Q: The target is a DUF1579 domain-containing protein from Bacteroidota.

Target sequence: MTGRLILSFALIFSFGGLNAQSGAACKCCEAAFRQFDFWVGDWETTANGQLAGTNHIVVMQDSCVIQENWISAGGQYTGTSYNFYDPQEKKWHQTWVDNQGGSLLLTGGLENGSMVMYSGEMTNQAGKPYTNRITWTPNPDGTVRQLWEASTDGGATWKPLFDGLYTRKMSNK

Starting minibinder: MKDNLEGWTEKQVLWYAAAQLSISEMHLLVGYPLDDDMEALKELLRKFEEKSRGGGHDKELFDAIAREIKKIIERKEQ

All structures and binding changes here are computed predictions, not measurements.

What is the expected binding outcome of the binder mutation p.Ile23Gln, with the starting design as the reference?

A: Likely impaired. Binder Ile23 rests against target Trp96, Leu104 and Trp148, while its backbone hydrogen-bonds to Tyr77 and Asp98. A polar amide probably suits that hydrophobic patch poorly, though the mutant cannot be placed reliably.

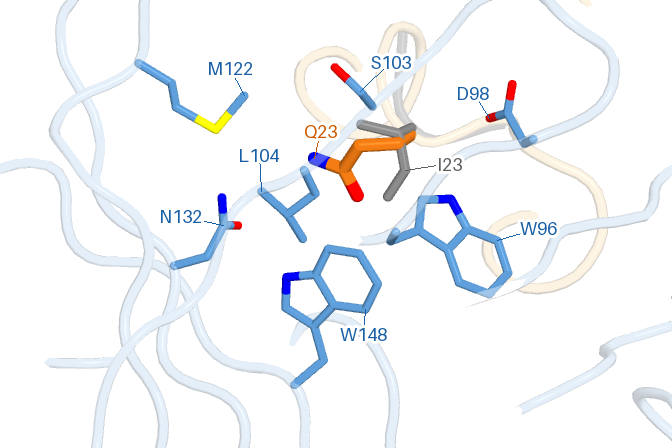
Binder p.Ile23Gln, with the old side chain gray, the new one orange, and target residues including Trp96, Leu104 and Trp148 blue. Here and below, any dashes link polar atoms that lie close in one sampled model; a bond that most other predictions lack is treated as absent in the text.

Q: Is p.Ser22Leu favourable or unfavourable for binding?

A: Unfavourable, in the prediction. Binder Ser22 sits in the loop between the first two helices, against target Tyr77 and Gln100. Leucine may be too bulky there, but its contacts are uncertain.

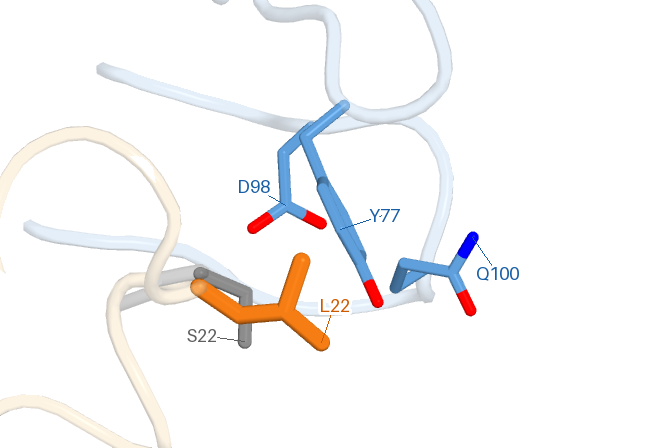
Binder p.Ser22Leu with target Tyr77, Asp98 and Gln100.

Q: Is the p.Leu34Tyr + p.Leu61Thr mutant worth pursuing?

A: Not for binding, which is predicted to be about unchanged. In binder helix 2, Leu34 touches target Ala150, Thr152 and Lys159; tyrosine keeps Lys159 and reaches Pro160, hydrogen-bonding to its backbone. In helix 4, threonine gives up Leu61's contact with target Ala73, and elsewhere binder Tyr16 loses target Leu51 and Ala52. Gains and losses may cancel.

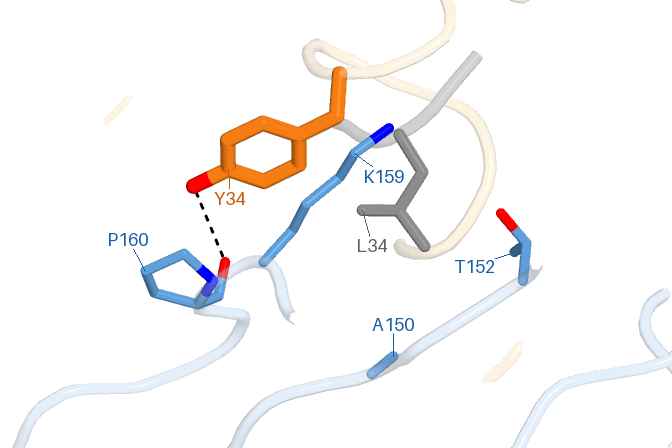
Binder p.Leu34Tyr with target Ala150, Thr152, Lys159 and Pro160.

Q: Is p.Gln12Glu a stronger binder than the reference?

A: No, it is modelled as roughly equivalent. Gln12, in binder helix 1, touches and hydrogen-bonds to target Asn48. The similarly shaped glutamate keeps the contact without the bond, suggesting that this bond matters little.

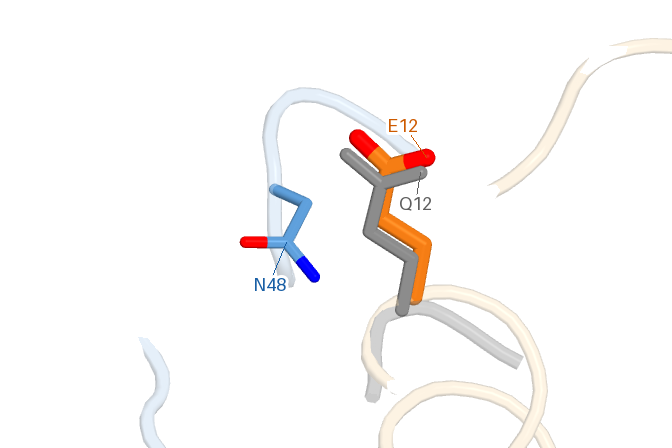
Binder p.Gln12Glu with target Asn48.

Q: What is expected of p.Ser22Gln?

A: Binding is likely impaired relative to the reference. Glutamine is polar like serine but longer, and may not fit beside target Tyr77 and Gln100. There is no dependable bound structure to confirm that.

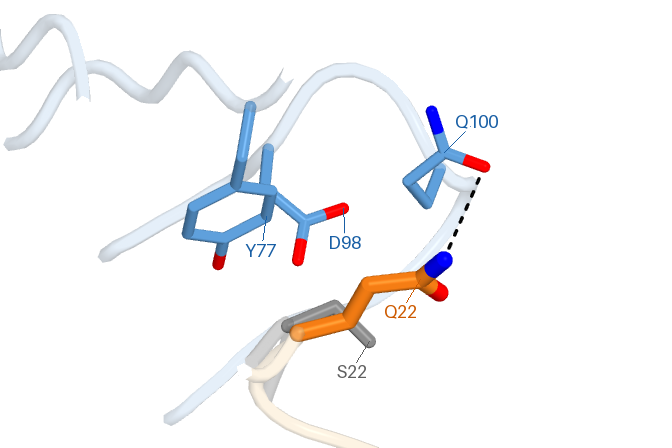
Binder p.Ser22Gln with target Tyr77, Asp98 and Gln100.

Q: Is p.Ile23Met favourable or unfavourable?

A: Unfavourable for predicted binding. How this mutant docks is unclear. Since methionine is also nonpolar, the target patch around Trp96 and Leu104 may need isoleucine's compact, branched shape as well as its hydrophobicity.

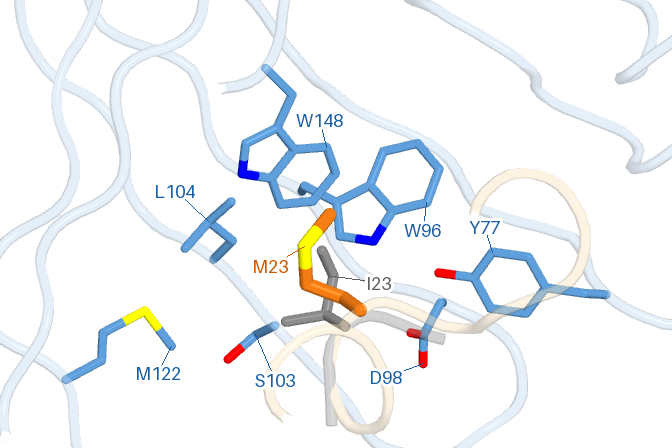
Binder p.Ile23Met with target residues including Trp96, Leu104 and Trp148.

Q: Is p.Leu29Ser + p.Asp37Tyr worth pursuing?

A: No, it is predicted to bind far worse. Leu29, in binder helix 2, meets target Leu161, while binder loop residue Asp37 only grazes target Gln125. Losing the leucine pairing is a plausible cause, but the mutant's placement is unreliable and neither mutation appears alone.

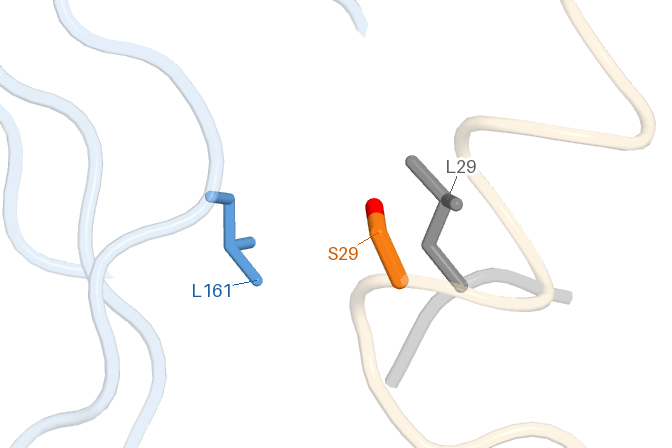
Binder p.Leu29Ser with target Leu161.

Q: Is p.His57Tyr a stronger binder than the reference?

A: Yes, it is predicted to be stronger, and it replaces the start as the reference. Binder loop residue His57 touches target Gly75, whereas the tyrosine has no consistent partner in this model. Binder Ala18 gains contact with target Phe162, but the local contacts do not explain the improvement.

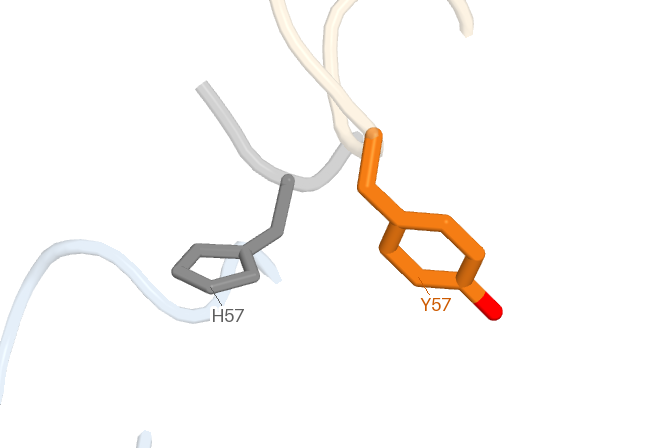
Binder p.His57Tyr, with the old binder overlaid on the new pose and no target residue close enough to draw.

Q: What is the expected outcome of adding p.Gln12Leu?

A: Binding is likely impaired. Both side chains touch target Asn48, but binder Val30 loses target Leu161 and binder Phe62 loses target Gly74. Given that glutamate is tolerated, a polar neighbour may suit the Asn48 amide better.

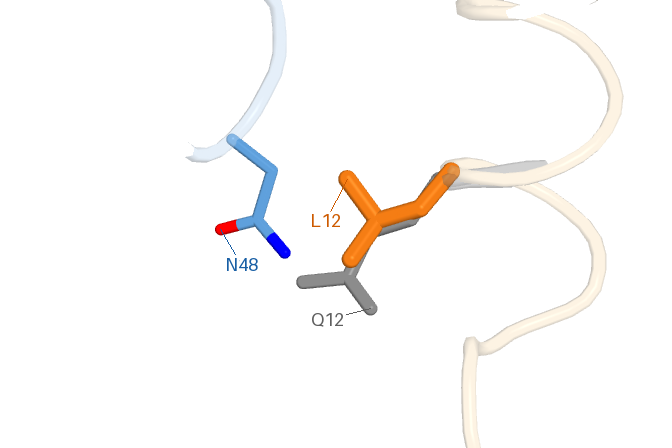
Binder p.Gln12Leu with target Asn48.

Q: Is p.Ser22Asn favourable or unfavourable for binding?

A: Unfavourable, as computed. Asparagine still meets target Tyr77 and Gln100, but hydrogen bonds disappear between binder Gln20 and the target Ala52 backbone, and between the binder Ile23 backbone and target Asp98. Leucine, glutamine and asparagine are all larger than serine, so extra bulk probably unsettles this turn.

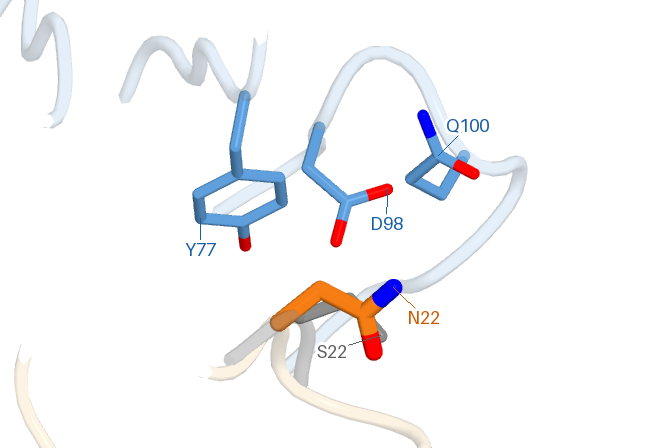
Binder p.Ser22Asn with target Tyr77, Asp98 and Gln100.

Q: Is p.Asp3Val + p.Trp15Ser worth pursuing?

A: Yes, it is predicted to bind far better, and both mutations join the reference. In the binder's opening loop, Asp3 has no stable partner, while valine reaches target Gln50. In helix 1, Trp15 lies along the target strand from Pro160 to Asp163 and hydrogen-bonds to the Pro160 backbone; serine bonds to the Asp163 backbone instead.

Binder Lys11, Val30 and Lys51 also gain contacts with target Pro160, Asn124 and Gln76, respectively. Removing the large ring may let the helix settle against the strand, though the credit cannot be assigned to either mutation.

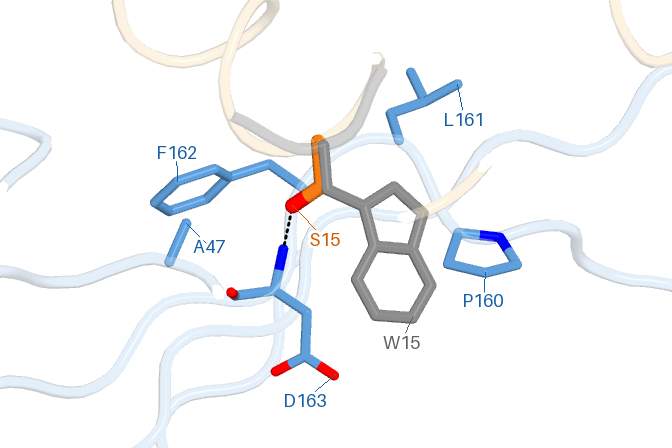
Binder p.Trp15Ser with target Ala47 and Pro160 through Asp163.

Q: Is p.Trp8Asn + p.Ser15Lys a stronger binder than that reference?

A: No, it is modelled as far weaker. Binder loop residue Trp8 leans on target Asn48 and Gln50, which the smaller asparagine no longer holds. Lysine touches target Pro160 and Asp163 but lacks serine's hydrogen bond, and binder Lys11, Tyr16 and Gln20 all lose interactions. The missing ring, crowding by lysine, or both could be responsible.

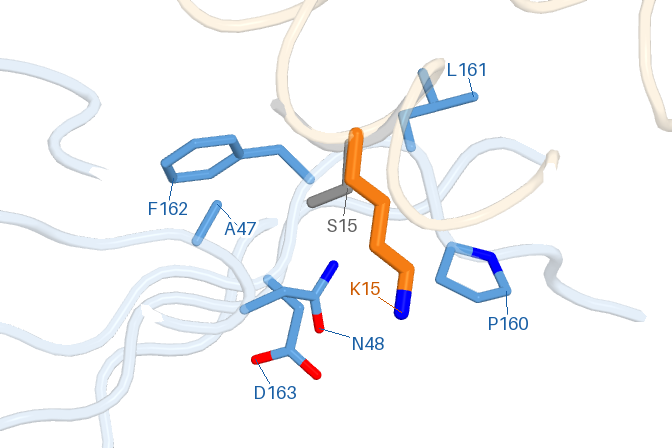
Binder p.Ser15Lys with target residues including Pro160 and Asp163.

Q: What binding outcome is expected for p.Ala18Leu?

A: Likely severely impaired relative to the reference. Ala18, in binder helix 1, sits against target Phe162; leucine meets Leu161 instead. Although new contacts form elsewhere, binder Lys11 loses target Pro160, Val30 loses target Asn124, and Gln20 loses its hydrogen bond to target Ser72. The added bulk seems to shift the binder.

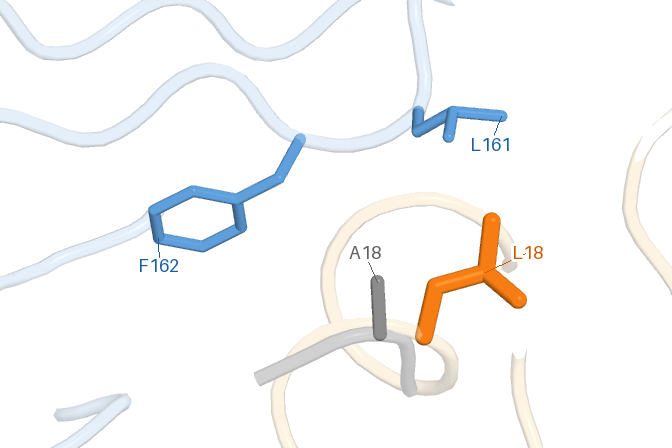
Binder p.Ala18Leu with target Leu161 and Phe162.

Q: Is p.Ala19Leu favourable or unfavourable?

A: Unfavourable for computed binding. Ala19, also in binder helix 1, touches target Ala52 and Phe162, and leucine additionally reaches Trp70. However, binder Gln20 loses its bond to target Ser72, and binder Met26 parts from target Trp148. Leucine may act as a wedge, gaining contacts at the expense of more useful ones.

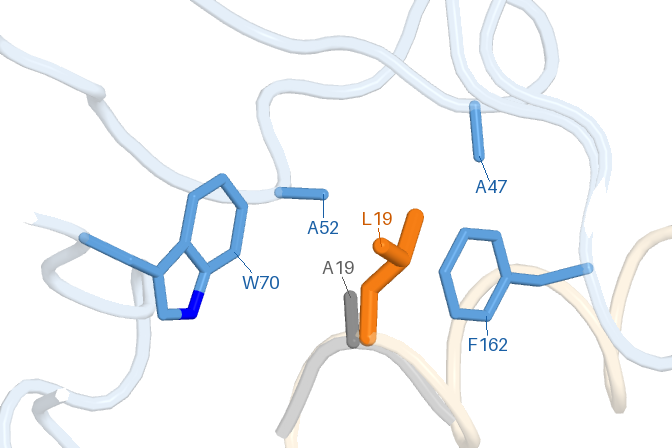
Binder p.Ala19Leu with target Ala47, Ala52, Trp70 and Phe162.

Q: Is p.Pro33Val worth pursuing?

A: Yes, it is expected to bind better and becomes the reference. Pro33, in binder helix 2, makes no lasting target contact, while valine nestles against target Lys159 and Leu161. Binder Leu29 also gains target Leu161, although binder Ile23 loses target Trp148. Valine probably extends the hydrophobic face, and may steady the helix by supplying the backbone NH that proline lacks.

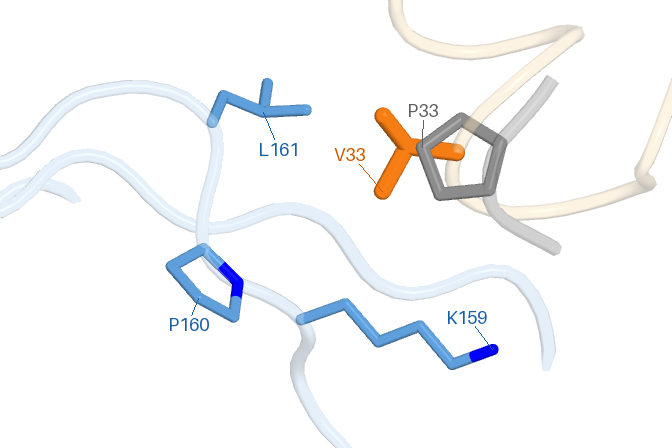
Binder p.Pro33Val with target Lys159, Pro160 and Leu161.

Q: Which design is best overall?

A: The one carrying p.Asp3Val + p.Trp15Ser + p.Pro33Val + p.His57Tyr. It is predicted to bind far better than the start, with a confidently modelled interface in which binder Tyr57 does touch target Gly75 and Gln76.

Final sequence: MKVNLEGWTEKQVLSYAAAQLSISEMHLLVGYVLDDDMEALKELLRKFEEKSRGGGYDKELFDAIAREIKKIIERKEQ

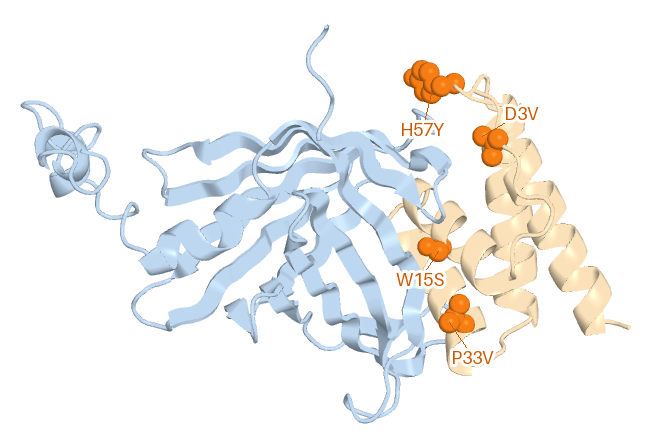
The final complex, with the target pale blue, the binder pale orange, and side chains that differ from the start as orange spheres.

Q: What does this target want from a binder?

A: The predictions favour small side chains where binder helix 1 faces target Phe162 and Asp163: Ser15, Ala18 and Ala19. Nearby, binder Tyr16 and Gln20, never varied here, hydrogen-bond to the target around Leu51 and Ser72. A compact Ser22 then leads into branched, hydrophobic Ile23, set against target Trp96 and Leu104.

Along binder helix 2, they favour a nonpolar face of Met26, Leu29, Val30 and Val33 around target Leu161. At the binder's edges, they prefer a polar residue at position 12 and tyrosine at 57. Support for Val3, Trp8, Ser15 and Leu29 is less direct, since each changes only alongside another residue.

They disfavour added bulk at binder positions 18, 19 and 22, and probably 15, along with leucine at 12 and polar or flexible replacements for Ile23. A larger side chain that reaches more of this target can still lower predicted binding when its neighbours lose their hydrogen bonds.